# A nanobody against a Hymenobacter monooxygenase

A glycine within a helix, offering backbone where its neighbours offered side chains, distinguished this site on the antibiotic biosynthesis monooxygenase from Hymenobacter. All structures and outcomes here were computed from models of the interface, not measured.

Target sequence: MKEDPRICLTVHYWAQSGRSAEVIAFLRMVALGNAQEPGMLDFQVYQAECDPHRILVYEVFVDQAGLDAHRASDHYDTYVRGGVFPLLRERTVEAYRPAFYQP

Starting nanobody (VHH): QVQLVEYGGGSVQAGGYLRLSCVASGSVSSIAIVGWYRQAPGKERELVASILSGGSTYYADSVKGRFTISRDNAKNTVYLQMNSLKPEDTAVYYCAAAVFGRPTFSYWGQGTQVTVSS

Structure prediction before any mutation:
Amino acid sequence: MKEDPRICLTVHYWAQSGRSAEVIAFLRMVALGNAQEPGMLDFQVYQAECDPHRILVYEVFVDQAGLDAHRASDHYDTYVRGGVFPLLRERTVEAYRPAFYQP
Amino acid sequence: QVQLVEYGGGSVQAGGYLRLSCVASGSVSSIAIVGWYRQAPGKERELVASILSGGSTYYADSVKGRFTISRDNAKNTVYLQMNSLKPEDTAVYYCAAAVFGRPTFSYWGQGTQVTVSS
Repeated sequence: MKEDPRICLTVHYWAQSGRSAEVIAFLRMVALGNAQEPGMLDFQVYQAECDPHRILVYEVFVDQAGLDAHRASDHYDTYVRGGVFPLLRERTVEAYRPAFYQP
Repeated sequence: QVQLVEYGGGSVQAGGYLRLSCVASGSVSSIAIVGWYRQAPGKERELVASILSGGSTYYADSVKGRFTISRDNAKNTVYLQMNSLKPEDTAVYYCAAAVFGRPTFSYWGQGTQVTVSS
């Protein structure tokens, strides 16, 4: 059996009070930059219903090299490190592998 | 268009301090983020600090507690105060600006050398 090399991330951003709209705006710029990454398979952004300051980012990368390239990208530096991080109270990241063998 | 010019680089002994300035001109009202990058010989460049138009800041772990980024909007200038300097801080320091609607930092200064001797 071949292992699925894909890496799935859940990124939890907790925005500072009143700053969630700005966080989302910067994440839209990240999404635009992600279009140039062959290793980025999926990038989805969600806002929690019960707390608008909590933002979930779901990401899927083709493999570890795809994730490494994303974190080294100019748009990541610009809008994640340079834009989103200044607006956060807290952030956490969890990594997952696909549980099912996809057809 | 935005132009950025860095000032304040130089040589200092370990434990010393320097203050870099980044003076912006042109369409400065469009700037969303100003960042300081550094690049040591043989290494990839690194974002060390950034400041948003609203004043919120970010610091890389390698400089937290030692470097402070600030801005003077009347002078269109962003400062990087570098305290407790170490030889590993030796690099060319670049100011960069991201404007709304552009995918990355689109405007860059020419860089200023910082050298920290042991």

That glycine was target G82, and the starting nanobody met the surface around it with both CDR and framework residues. Positions are numbered sequentially along each chain, not by an antibody scheme. Each mutant was made from, and compared with, the best design so far, called the incumbent.

## The CDRs around target Y79 and G82

The first mutant changed I to L at position 33 in CDR1, where isoleucine lay against target F26, T78, Y79 and G82. The change was computed to be strongly unfavorable, and no reliable binding arrangement emerged. Since leucine is equally large and similarly hydrophobic, the placement of the branch probably mattered.

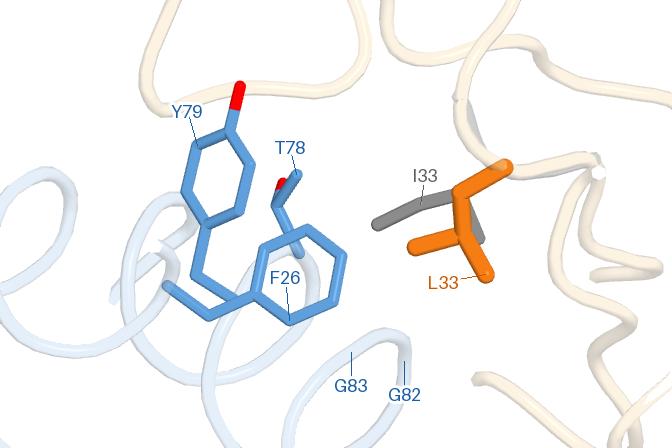
I to L at position 33, with the old side chain gray, the new one orange, and target F26, T78, Y79, G82 and G83 blue. Here and below, any dashes link polar atoms that lie close in one sampled model; the discussion ignores those that don't recur across predictions.

In CDR3, R to M at position 102 replaced a residue whose backbone hydrogen-bonded to target Y79. This was computed to be favorable, and the mutant became the incumbent. Methionine kept the same bond, so the contacts did not explain the gain, though an uncharged chain may have suited the surroundings of target M29 and Y79.

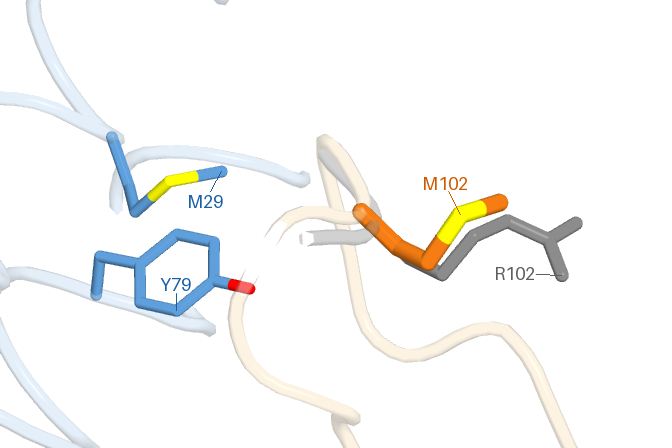
R to M at position 102, beside target M29 and Y79.

The CDR2 serine changed by S to A at position 50 had touched target G82 and hydrogen-bonded to its backbone. Alanine was computed to be highly unfavorable, leaving the nanobody's placement uncertain. Removing the hydroxyl may have deprived the target backbone of a polar partner.

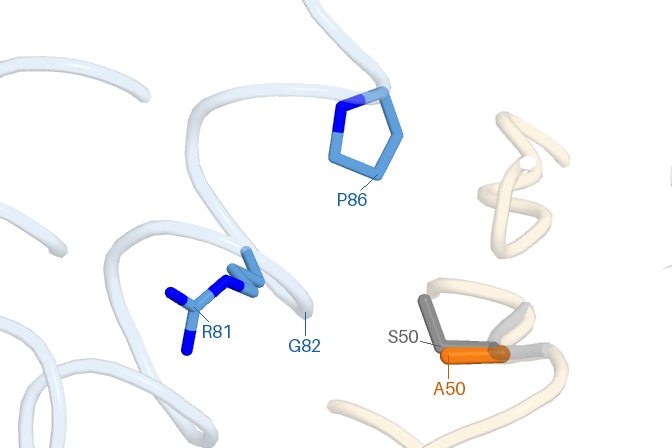
S to A at position 50, with target R81, G82 and P86.

G to F at position 101 put a ring on a CDR3 residue that had only grazed target M29 and Y79. The computed effect was very unfavorable, and the complex could not be modelled with confidence. The ring may have lacked room, or the loop may have needed glycine's backbone freedom.

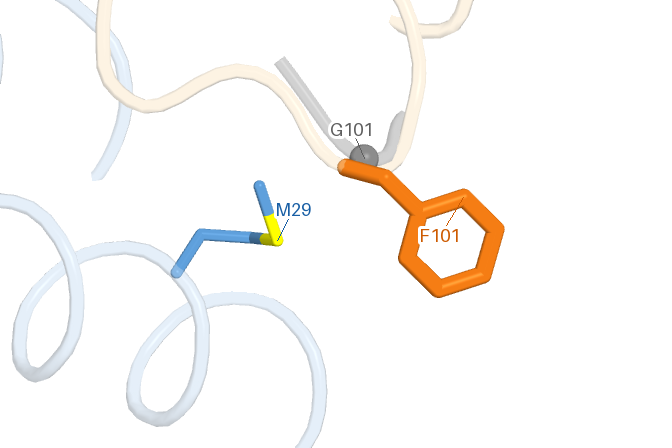
G to F at position 101, near target M29.

## CDR3 along target D74 to T78

T to S at position 104 removed a methyl group from a residue resting on target D74 and H75. It was computed to be strongly favorable and joined M102 in the incumbent. Serine retained only the contact with D74, suggesting that threonine's extra bulk had crowded the site or constrained the loop.

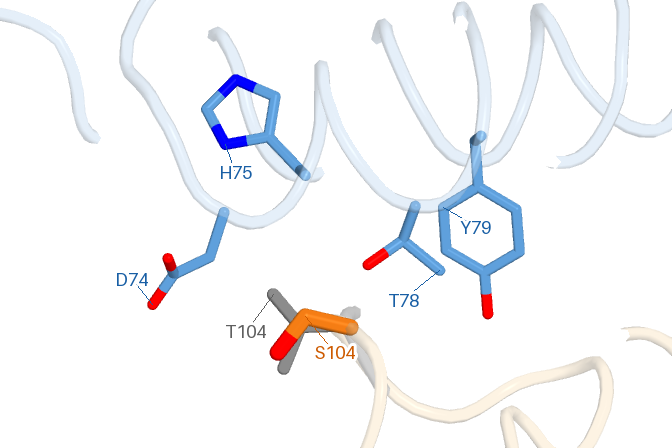
T to S at position 104, with target D74, H75, T78 and Y79.

Next door, F to M at position 105 altered a residue that leaned on target T78 and hydrogen-bonded to it through the binder backbone. This mutant was computed to be unfavorable and was dropped. Both interactions survived, and binder S50 regained a contact with target G82 that the incumbent lacked. The contacts thus left the loss unexplained, although a flexible chain may have supported the loop less well than a ring.

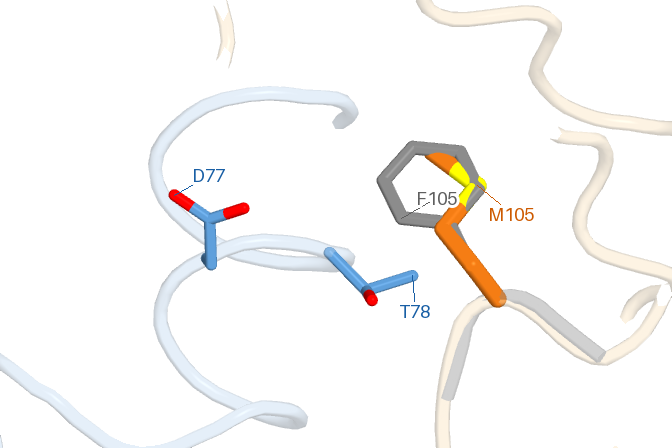
F to M at position 105, beside target D77 and T78.

S to I at position 104 enlarged the residue touching target D74. The result was computed to be sharply unfavorable, with no dependable model of the complex. Isoleucine, like threonine, branches next to the backbone, which supported the idea that space here was limited.

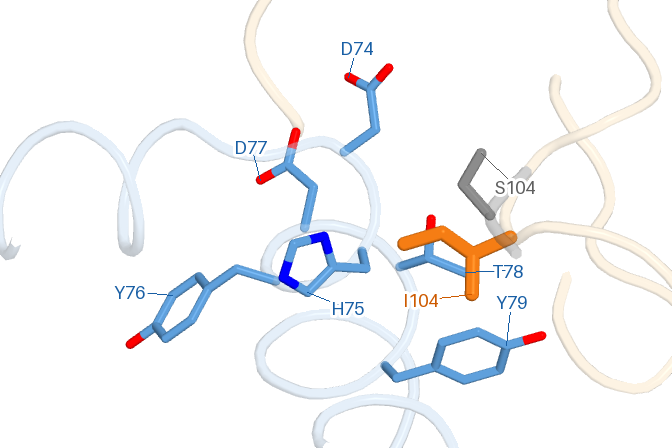
S to I at position 104, overlaid on the incumbent's pose along target D74 to Y79.

S to A at position 104 instead removed the hydroxyl from that serine beside target D74. The change was computed to be roughly neutral, and serine stayed. Alanine still met D74, while binder S50 picked up contact with target G82. Small size apparently counted for more than the hydroxyl.

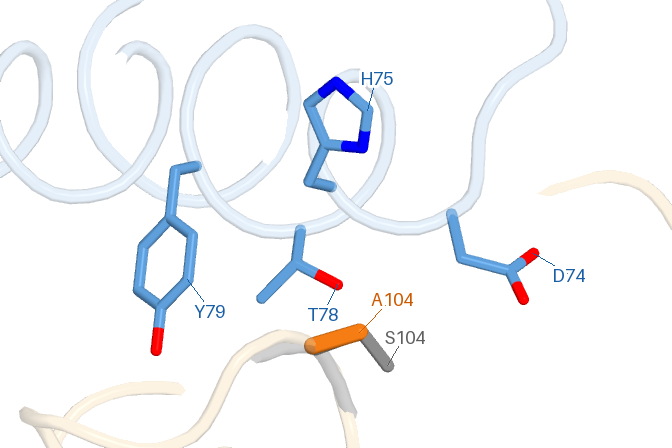
S to A at position 104, with target D74, H75, T78 and Y79.

## The surface spanning target P86, F26 and T78

In CDR2, S to M at position 56 replaced a serine that hydrogen-bonded to target R19 and touched P86. The computed outcome hardly differed, so the incumbent stood. Methionine lost the bond but lay along target R19, P86 and L87, perhaps compensating through broader nonpolar contact.

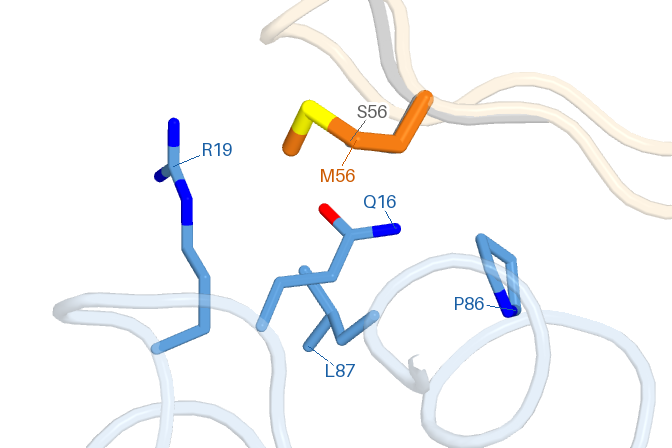
S to M at position 56, with target Q16, R19, P86 and L87.

I to H at position 33 revisited the isoleucine nestled among target F26, T78, Y79 and G82. Histidine was computed to be very unfavorable, and its contacts could not be trusted. A flat, polar ring probably matched this largely nonpolar spot poorly; together with the leucine result, this suggested a need for isoleucine's particular shape.

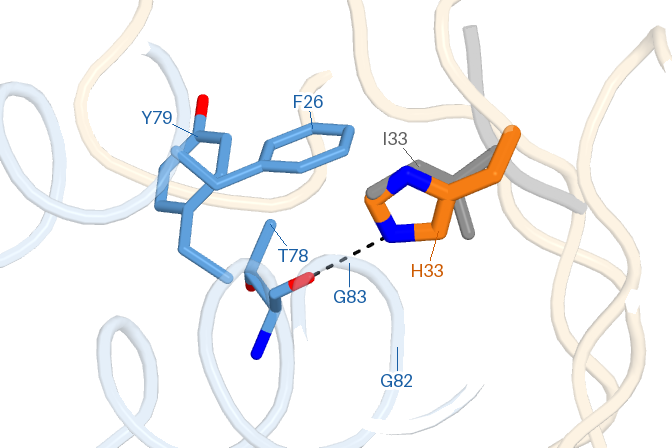
I to H at position 33, among target F26, T78, Y79, G82 and G83.

F to L at position 105 exchanged the aromatic residue on target T78 for a branched aliphatic one. This was computed to be highly unfavorable and gave no credible docking. With methionine also falling short, hydrophobicity alone seemed unable to replace the ring.

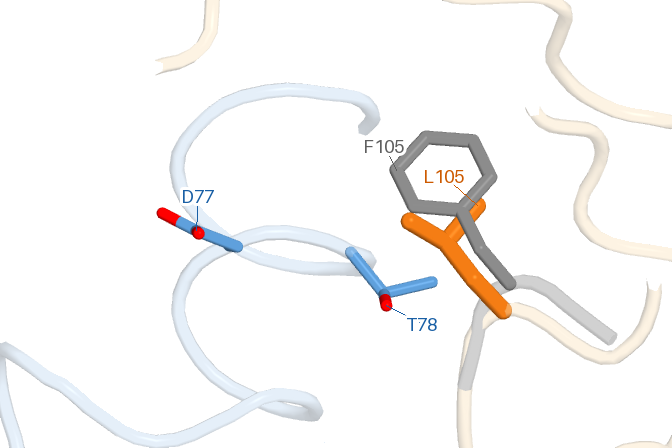
F to L at position 105, beside target D77 and T78.

Y to V at position 58 shortened a CDR2 side chain that covered target R81, F85 and P86. A strongly unfavorable effect was computed, and the binding geometry was left in doubt. Valine was probably too short to span that surface.

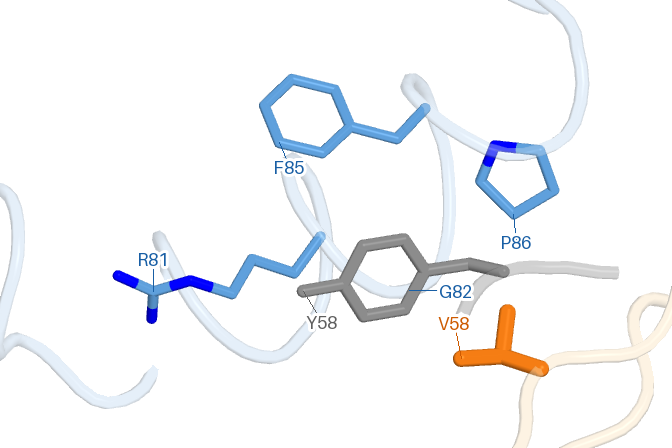
Y to V at position 58, with target R81, G82, F85 and P86.

V to N at position 99 introduced an amide at a CDR3 residue whose backbone hydrogen-bonded to target Y79. The mutant was computed to be about level with the incumbent and was not kept. The bond persisted, and the side chain likely contributed little to the interface.

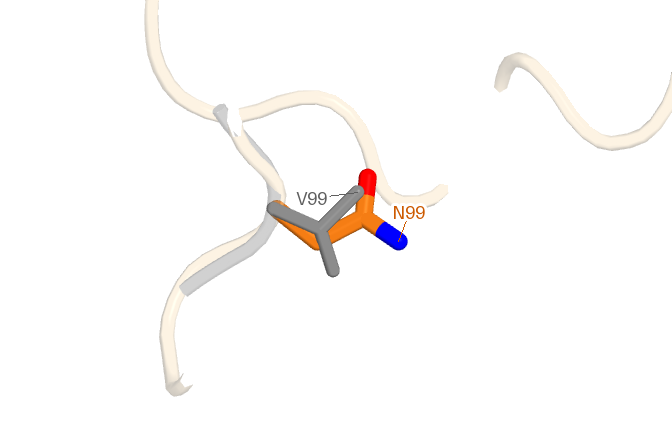
V to N at position 99, with no target residue near enough to be drawn.

## CDR2 along target R81 to L87

S to I at position 56 returned to the serine that bonded to target R19 and touched P86. It was computed to be severely unfavorable, with no settled placement on the target. Because methionine had been tolerated, branching close to the backbone was a likelier cause than size or the lost hydroxyl.

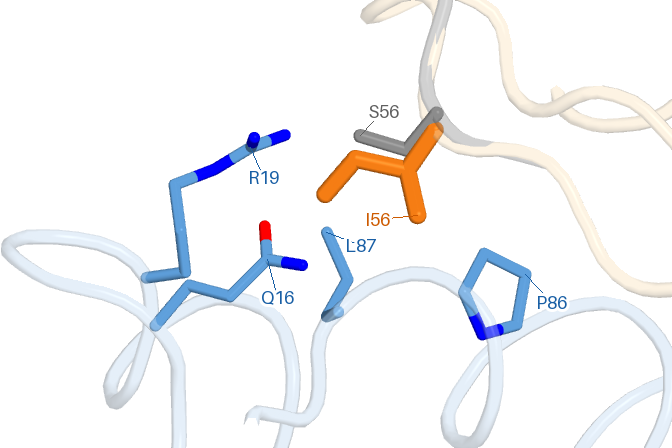
S to I at position 56, overlaid on the incumbent's pose near target Q16, R19, P86 and L87.

L to D at position 52 placed a charge where leucine had pressed against target F26, P86 and L87. The computed result was very unfavorable, and no reliable interface was predicted. Burying a carboxylate among nonpolar residues would likely cost it its water without supplying a partner.

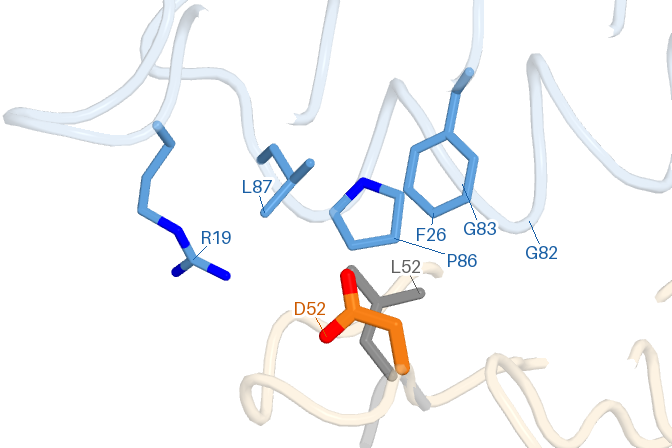
L to D at position 52, overlaid on the incumbent's pose near target R19, F26, P86 and L87.

Y to W at position 58 enlarged the ring lying over target R81, F85 and P86. Tryptophan was computed to be favorable and entered the incumbent. It touched the same residues, and binder S50 recovered its contact with target G82. The broader ring plausibly covered this patch more fully, consistent with the loss seen for valine.

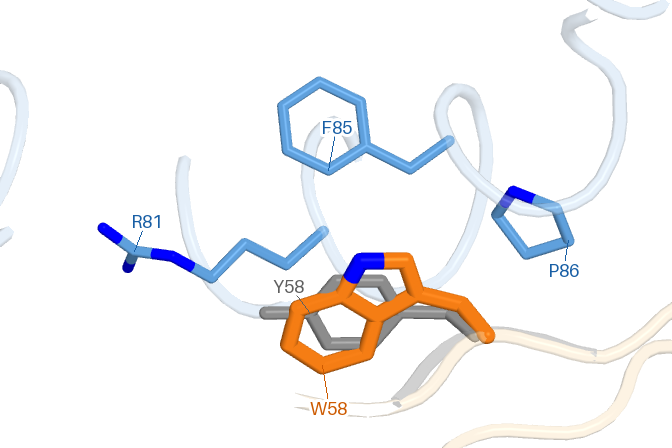
Y to W at position 58, against target R81, F85 and P86.

S to L at position 50 added bulk where serine sat against target G82. This change was computed to be strongly unfavorable, and the model gave no trustworthy arrangement. Leucine probably could not fit so near the helix, and, like alanine, it lacked serine's hydroxyl.

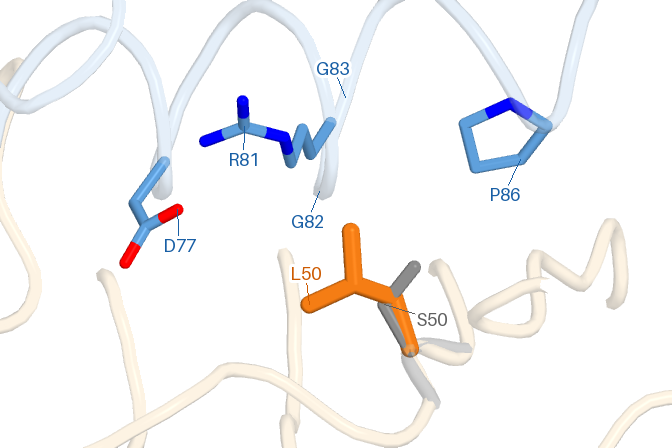
S to L at position 50, overlaid on the incumbent's pose near target D77, R81, G82, G83 and P86.

## The whole interface

The best design carried R to M at position 102, T to S at position 104 and Y to W at position 58. It was computed to be far more favorable than the start, and its interface was predicted with confidence.

Final sequence: QVQLVEYGGGSVQAGGYLRLSCVASGSVSSIAIVGWYRQAPGKERELVASILSGGSTWYADSVKGRFTISRDNAKNTVYLQMNSLKPEDTAVYYCAAAVFGMPSFSYWGQGTQVTVSS

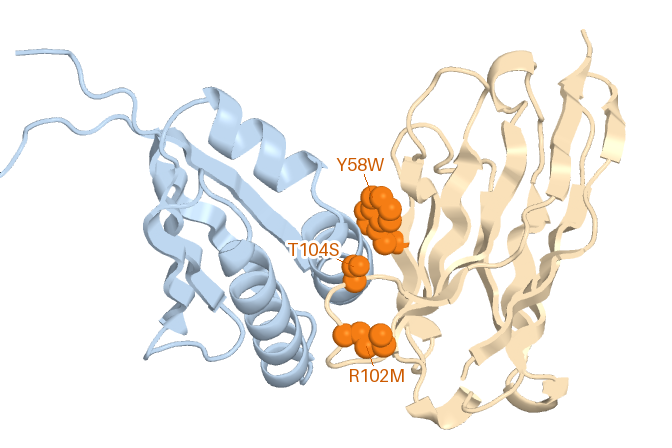
The final complex, with the target pale blue, the binder pale orange and the side chains that differ from the start as orange spheres.

Several modelled contacts went untested. In the binder framework, R45 formed a salt bridge with target D74, Y37 hydrogen-bonded to target D77, and L47 touched target D77 and R81. In CDR3, F100 lay against target A25, F26 and M29.

Among the tested binder positions, the predictions favored closely fitted hydrophobic residues, I33 and L52, around target F26, and aromatic rings at 58 and 105, with tryptophan best at 58. They favored small residues at the apparent tight spots: serine at 50, glycine at 101, and serine or alanine at 104. Positions 99 and 102 held target Y79 through their backbones and allowed other side chains, with methionine preferred over arginine at 102, while 56 accepted serine or methionine. The predictions argued against reshaping I33, placing an acid at 52, removing the hydroxyl at 50 or the rings at 58 and 105, adding bulk at 50 or 101, and branching next to the backbone at 56 or 104.